Target, a putative fimbrial usher protein from Citrobacter: MFETFSGRNYLVNAVIPGNIAPPVGAIVRDAKGRNQGLVGLHGALYASGVEDNSRLEVRWGSHTNEHCFIQMPDNHHQPVKKIGYTQITAQCVGS

Starting design, a 91-residue minibinder: NKEKVKKLLRALAILIELGEDLVEKYEGEDDDSVRELKSFTEAIRFIFFKIVEEFREDSSEEFYREAIKALRTYIKELRKIIDKFLKKKKQ

In silico complex, binder last:
Amino acid sequence: MFETFSGRNYLVNAVIPGNIAPPVGAIVRDAKGRNQGLVGLHGALYASGVEDNSRLEVRWGSHTNEHCFIQMPDNHHQPVKKIGYTQITAQCVGS
Amino acid sequence: NKEKVKKLLRALAILIELGEDLVEKYEGEDDDSVRELKSFTEAIRFIFFKIVEEFREDSSEEFYREAIKALRTYIKELRKIIDKFLKKKKQ
Repeated sequence: MFETFSGRNYLVNAVIPGNIAPPVGAIVRDAKGRNQGLVGLHGALYASGVEDNSRLEVRWGSHTNEHCFIQMPDNHHQPVKKIGYTQITAQCVGS
Repeated sequence: NKEKVKKLLRALAILIELGEDLVEKYEGEDDDSVRELKSFTEAIRFIFFKIVEEFREDSSEEFYREAIKALRTYIKELRKIIDKFLKKKKQ
């Protein structure tokens, strides 16, 4: 069995319950706690090196209500883009 | 405000170049700190170009104010990650 990829780059339009995007500068981390991205202007979330089916944490503070999680899709049927970002819309949920 | 956006874009560009140079220099080590710096720098680089693109499209004063706040945040966060990386590699 061989390692299949180095991860994918996503532009995520993330929606938090209550119709508010995560704030500018919120930090995106993977399950290992590695920083993978952050929130840009207009509520867009940019993440690089994302593994298929991974769950990303978006955090903007230390309190339990200052984070949310995004379930990333499984795109193993599509080649990894070397340039640019795949754009998706996803819910960012508190648990 | 337009001139302040230009100044902050230039400052952020310098930090992005530094992050990219560090990733290239340490790429052979293939550890979590290099992967983290690479991912974070790439994400900020993409955000940087989206801001430049919007800036060139005759943007409003509201855009300039929002961009100033955002760019200051990105500069701060990228500096933190670079500093964290360098401390790890110096030990």

The site lay across the target's strands and adjoining loops. From helix 2 of the binder, F40, A43, I44, F46, I47 and I51 covered a largely nonpolar surface that included target L38, L41 and Y46. At either end, binder D32 formed a salt bridge with target R34, and binder E54 a hydrogen bond with target H42. From helix 3, binder Y74 rested on target L38.

All structures and binding changes described here came from computation, and none was confirmed by measurement. Each mutant was compared with the parent sequence, meaning the best design up to that point.

## Mutant 1: S39N

Predicted engagement of the target by the S39N mutant intensified. On helix 2, serine had touched target Q36 and S48 and hydrogen-bonded to the S48 backbone. Asparagine kept only the packing against S48, and binder E36 lost a hydrogen bond to target N35, so the contacts did not explain the gain. S39N was carried forward.

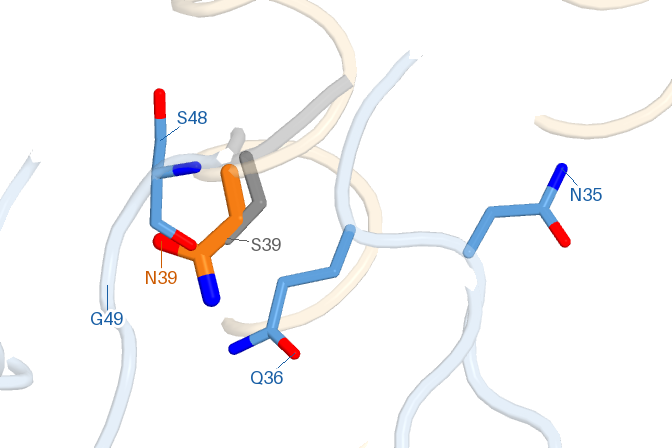
S39N, with the old side chain in gray, the new one in orange, and target N35, Q36, S48 and G49 in blue. In every panel, a dashed line is a polar contact in that particular model; the text goes by what most predictions agree on, which may be fewer bonds.

## Mutant 2: F40T and A70V

Per the model, binding after F40T and A70V moved sharply downward. Binder F40 had covered target N35, G37 and L38, while A70 on helix 3 had grazed target V24 and L41. The mutant could not be placed reliably. Losing a broad ring over a glycine was a plausible cause, though neither mutation was tested alone.

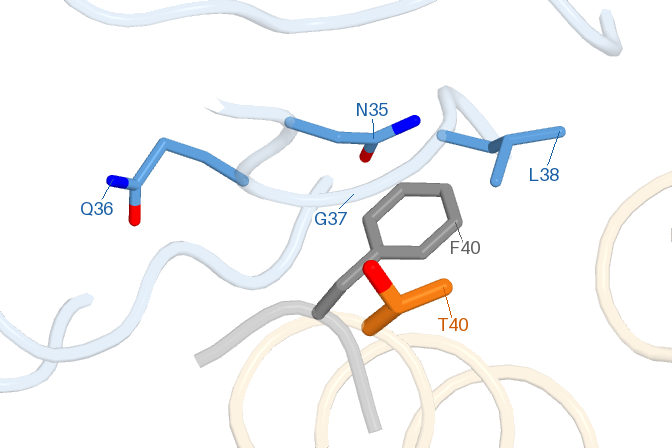
F40T beside target N35, Q36, G37 and L38.

## Mutant 3: E54L

My read on E54L, from the prediction, was a probable large loss in affinity. The helix 2 glutamate had lain against target H42 and hydrogen-bonded to it, and no convincing complex emerged with leucine. A nonpolar side chain could not supply that bond, which may have explained the drop.

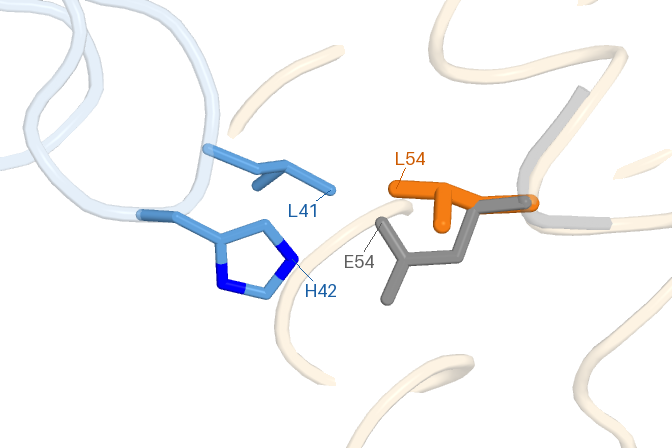
E54L, laid onto the earlier design's pose, with target L41 and H42.

## Mutant 4: F40L and Y74E

Swapping in F40L and Y74E left a much weaker predicted binder. Leucine still met target N35 and G37 but no longer reached L38. Glutamate kept tyrosine's contact with target L38 but lost its hydrogen bond to the target V39 backbone. Reduced coverage or a charge beside nonpolar surface could each have contributed.

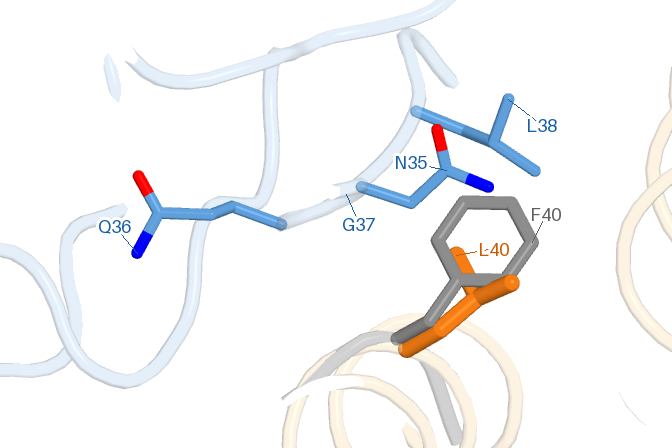
F40L with target N35, Q36, G37 and L38.

## Mutant 5: N39D and F46H

The N39D and F46H mutant was expected to bind far less avidly than the parent sequence. Binder N39 had rested on target S48, and binder F46 on target Y46 and Y85. The mutant had no dependable bound arrangement, and the cost of a new charge could not be separated from that of a more polar ring.

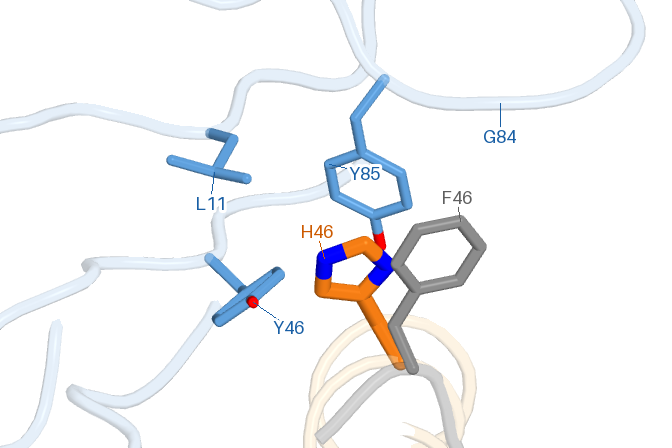
F46H, superimposed on the earlier design's pose, with target L11, Y46, G84 and Y85.

## Mutant 6: F46L and I47L

With F46L and I47L, computed affinity improved over the parent sequence. On helix 2, position 46 kept target Y46 and traded Y85 for N9, while position 47 kept target L38 and Y46 but left G40.

Elsewhere, binder E42, A70 and Y74 gained contacts with target S48, L41 and G40, respectively. Binder I44 and T73 drew away from target L38 and G25, and the binder A43 backbone lost its hydrogen bond to target S48. The leucines may have let both helices settle differently, though neither could be credited alone. Both joined S39N in the parent sequence.

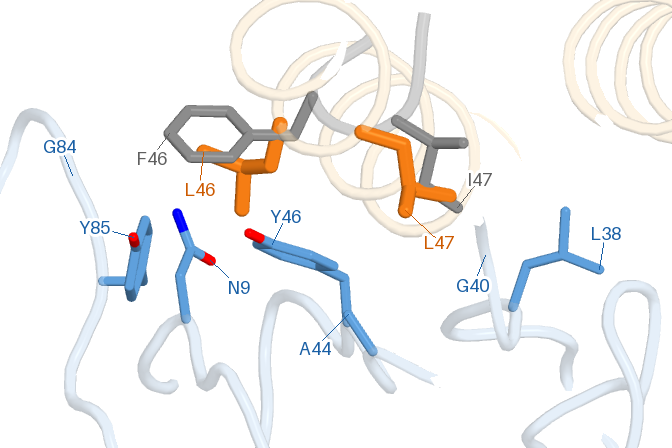
F46L and I47L among target N9, L38, G40, Y46 and Y85.

## Mutant 7: F55L

Modelled engagement of the target by the F55L mutant waned. Neither side chain at this helix 2 position held a lasting contact with the target, so the interface offered no explanation. Phenylalanine may have supported the binder's own fold, and it was kept.

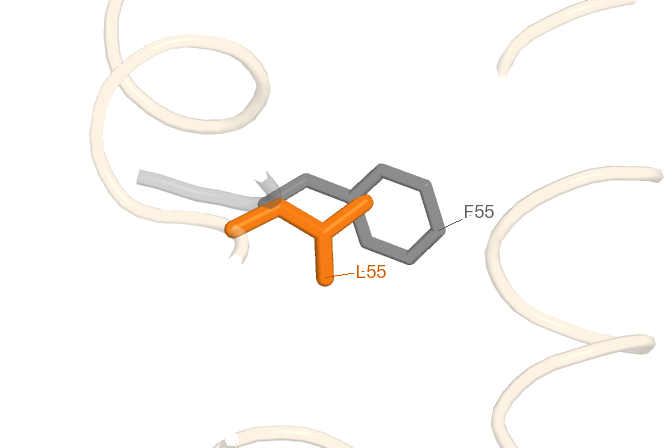
F55L, with no target residue near enough to be drawn.

## Mutant 8: T73I

Per the model, binding after T73I moved neither up nor down appreciably. On helix 3, threonine had skimmed target G25, whereas isoleucine settled against target V24. Binder A43 and L47 picked up target Y46 and G40, but binder E77 lost target L38. These changes apparently offset one another, and T73I was not adopted.

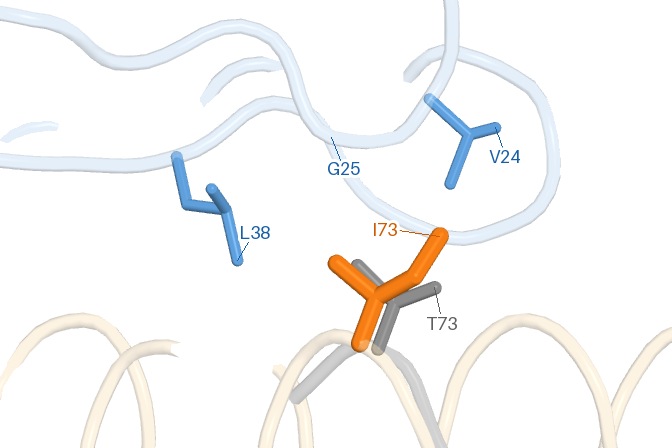
T73I near target V24, G25 and L38.

## Mutant 9: R35Y

For R35Y, I read the prediction as probably no real difference in affinity. The helix 2 arginine had sat near the like charge of target R34 while forming a salt bridge with target E51. Tyrosine lay against R34 and hydrogen-bonded to the target G49 backbone, and binder E36 lost its packing on R34. Relieved repulsion may have balanced the lost salt bridge. R35 stayed.

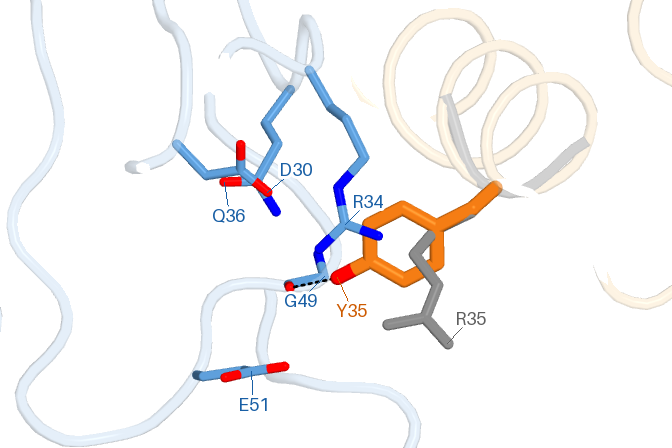
R35Y with target R34, Q36, G49 and E51.

## Mutant 10: Y74N

Swapping in Y74N left the binder far weaker in the prediction. Tyrosine had spanned target L38 and G40 and hydrogen-bonded to the target L41 backbone. With asparagine, the binder's placement became uncertain. The shorter side chain probably could neither cover that surface nor reach the backbone.

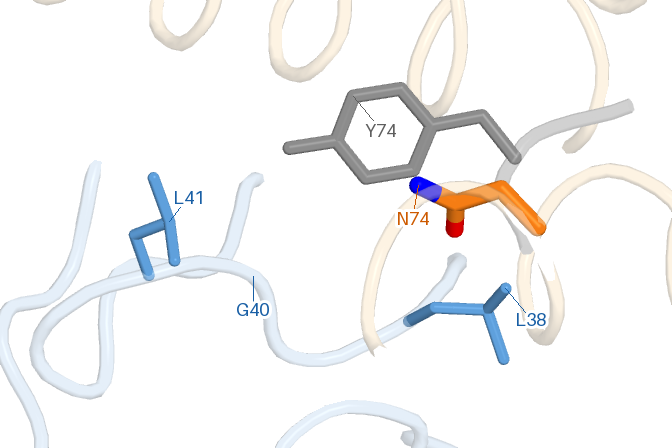
Y74N facing target L38, G40 and L41.

## Mutant 11: E54R

The E54R mutant was predicted to bind much less avidly than the parent sequence. Arginine only brushed target H42, giving up glutamate's packing and hydrogen bond. New contacts from binder A43 and K50 to target Y46 did not compensate. Taken with E54L, this suggested that the histidine favored a hydrogen-bond acceptor and that polarity alone was insufficient.

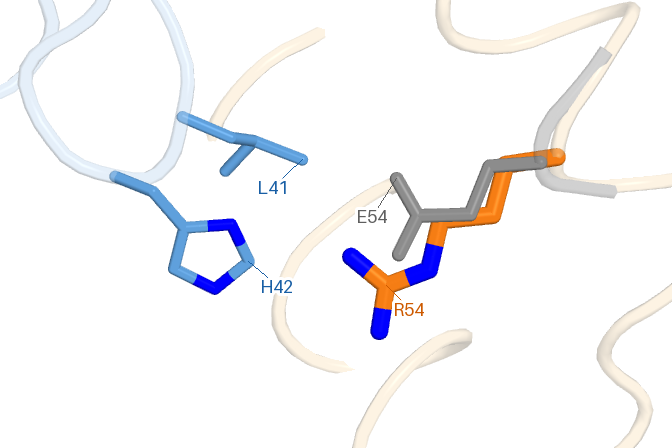
E54R beside target L41 and H42.

## Mutant 12: K50R

With K50R, computed affinity was essentially retained. Lysine on helix 2 had made glancing contact with target Y46 and Y85, and arginine leaned more fully on Y46. Binder A43 gained packing on target Y46 and a backbone hydrogen bond to target S48, and binder L47 reached target G40. The added contacts brought no clear benefit, so K50 remained.

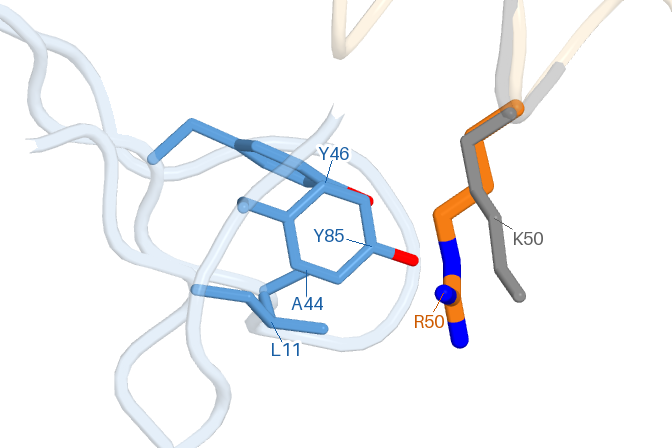
K50R with target L11, A44, Y46 and Y85.

## Mutant 13: E42S and E77Q

Predicted engagement by the E42S and E77Q mutant persisted about unchanged. On helix 2, serine replaced packing against target S48 with a hydrogen bond. On helix 3, glutamine met target I27 and L38 as glutamate had. Binder A43 and K50 gained target Y46, and the A43 backbone bonded to target S48. Neither negative charge appeared essential, and the pair was not carried forward.

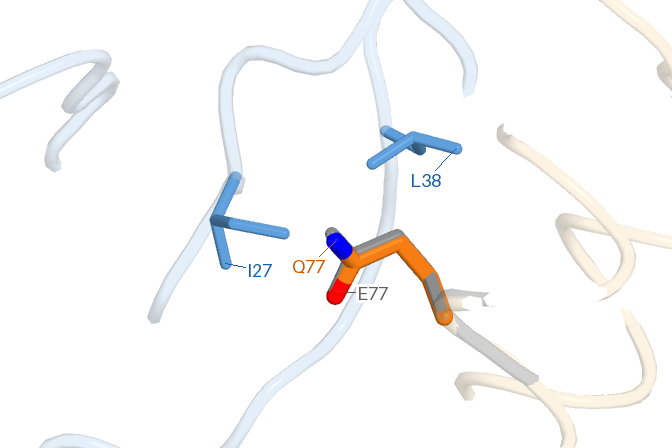
E77Q against target I27 and L38.

## Mutant 14: Y74M and E77Q

Per the model, binding after Y74M and E77Q moved downward. Methionine scarcely reached target L38 and lost tyrosine's contact with target G40 and its bond to the L41 backbone. Binder F40 also lost target L38, while binder T73 gained target G25. Glutamine kept its contacts and had been tolerated alongside E42S, making Y74M the likelier cause, although it was not isolated.

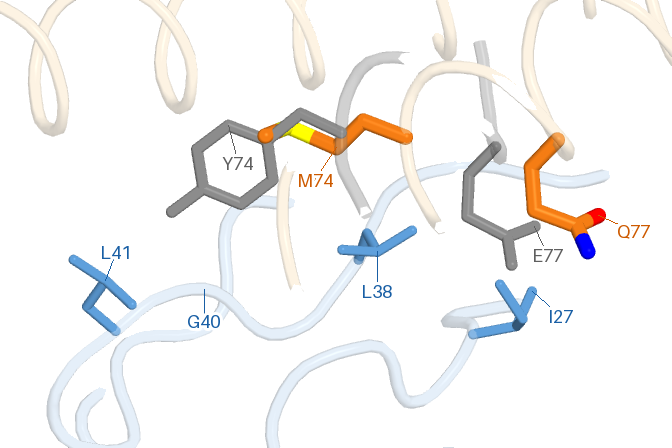
Y74M and E77Q with target I27, L38, G40 and L41.

## Mutant 15: D32Y and F40S

My read on D32Y and F40S was a probable steep loss in modelled affinity. The pair removed both the salt bridge to target R34 and the ring covering target N35, G37 and L38, and no trustworthy complex resulted. Either loss could have mattered, though the result resembled the earlier replacements of binder F40.

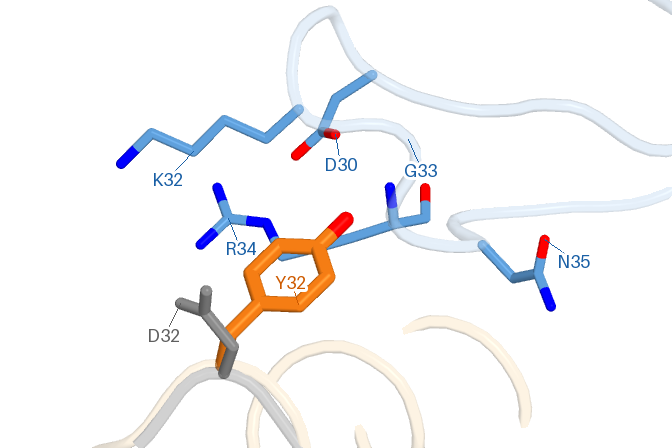
D32Y, overlaid on the earlier design's pose, with target D30, K32, G33, R34 and N35.

## Mutant 16: A43N

Swapping in A43N left an about equally good predicted binder. Alanine on helix 2 had lightly touched target Q36, G37, Y46 and S48. Asparagine sat on target G37 and hydrogen-bonded to the backbones of target L38 and Y46. Binder E42, I44 and L47 gained contacts, while binder A70 and Y74 lost packing on target L41 and L38. The new bonds may only have repaid the cost of burying an amide, and A43 was kept.

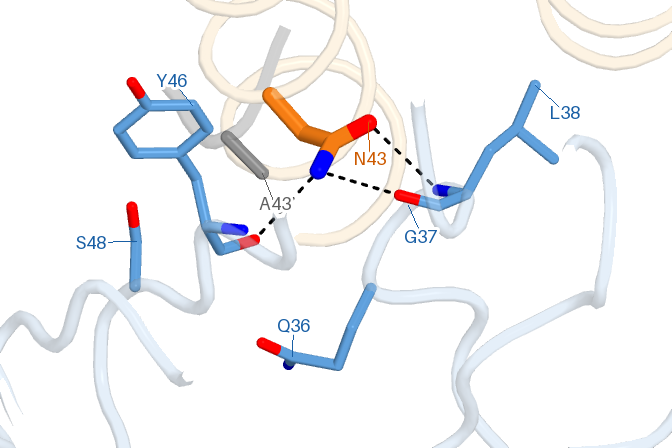
A43N among target Q36, G37, L38, Y46 and S48.

## Mutant 17: L46R

The L46R mutant was expected to bind much as the parent sequence did. Arginine gave up target N9, kept Y46 and reached G84, hydrogen-bonding to its backbone. Binder A43 and L47 gained target Y46 and G40. Arginine's long aliphatic stem probably stood in for leucine, but the mutation was not adopted.

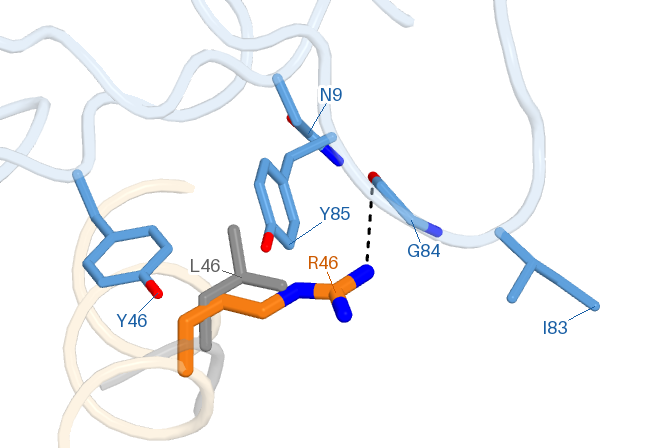
L46R with target N9, Y46, G84 and Y85.

## Mutant 18: A43N and L47A

With A43N and L47A, computed affinity diminished greatly. Alanine hardly reached target L38 and Y46, where leucine had packed. Asparagine now met target Y46 and bonded to target S48, Y85 and the Q36 backbone. Binder I44, A70 and T73 gained contacts, but binder D32 lost its salt bridge to target R34. Because A43N alone had been neutral, the loss pointed to L47A, at least in this pairing, probably through missing nonpolar bulk.

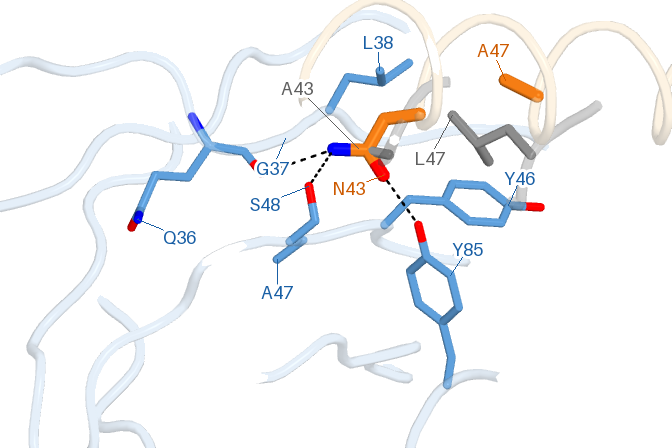
A43N and L47A with target Q36, L38, Y46, S48 and Y85.

## Mutant 19: E54M

Predicted engagement by the E54M mutant waned sharply. Methionine lay against target L41 instead of bonding to H42. Binder L47 gained target G40, and binder E36 lost target R34. As with leucine and arginine, the missing carboxylate was the likely cause.

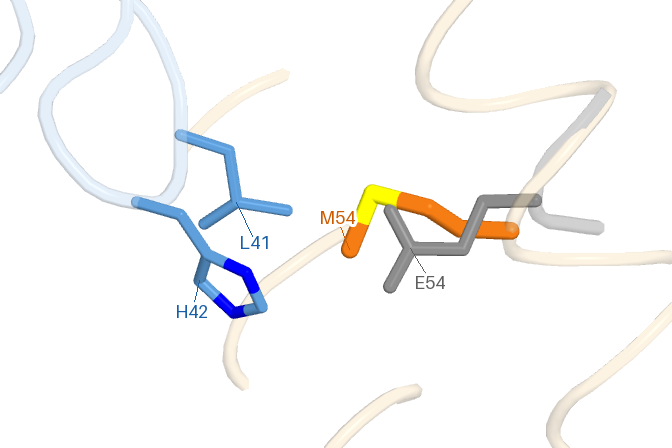
E54M next to target L41 and H42.

## The resulting design

The best design carried S39N, F46L and I47L. It was predicted to bind far better than the starting design, and its interface was modelled with confidence.

Final sequence: NKEKVKKLLRALAILIELGEDLVEKYEGEDDDSVRELKNFTEAIRLLFFKIVEEFREDSSEEFYREAIKALRTYIKELRKIIDKFLKKKKQ

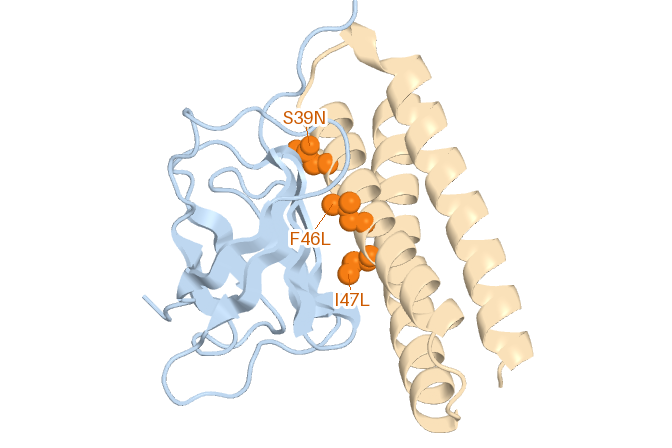
The whole final complex, with the target in pale blue, the binder in pale orange and the side chains changed by S39N, F46L and I47L as orange spheres.

## What the predictions favored

The predictions favored a nonpolar center over target L38 and Y46, with specific hydrogen bonds beside it. The clearest preferences were binder E54, whose carboxylate met target H42, and binder Y74, which combined ring packing with a bond to the target backbone. Binder position 47 appeared to need a bulky aliphatic side chain. Phenylalanine seemed preferred at binder position 40, over target G37, although it was only ever replaced alongside another mutation.

Asparagine was favored over serine at binder position 39, as was the leucine pair at 46 and 47 over the starting residues, with arginine also accepted at 46. Binder positions 35, 42, 43, 50, 73 and 77 tolerated change without clear gain, even when contacts were added. The changes to avoid in the binder were removing the acid at 54, shrinking 47 to alanine, and giving up the aromatic rings at 74, at 55 despite its lack of steady target contact, and probably at 40.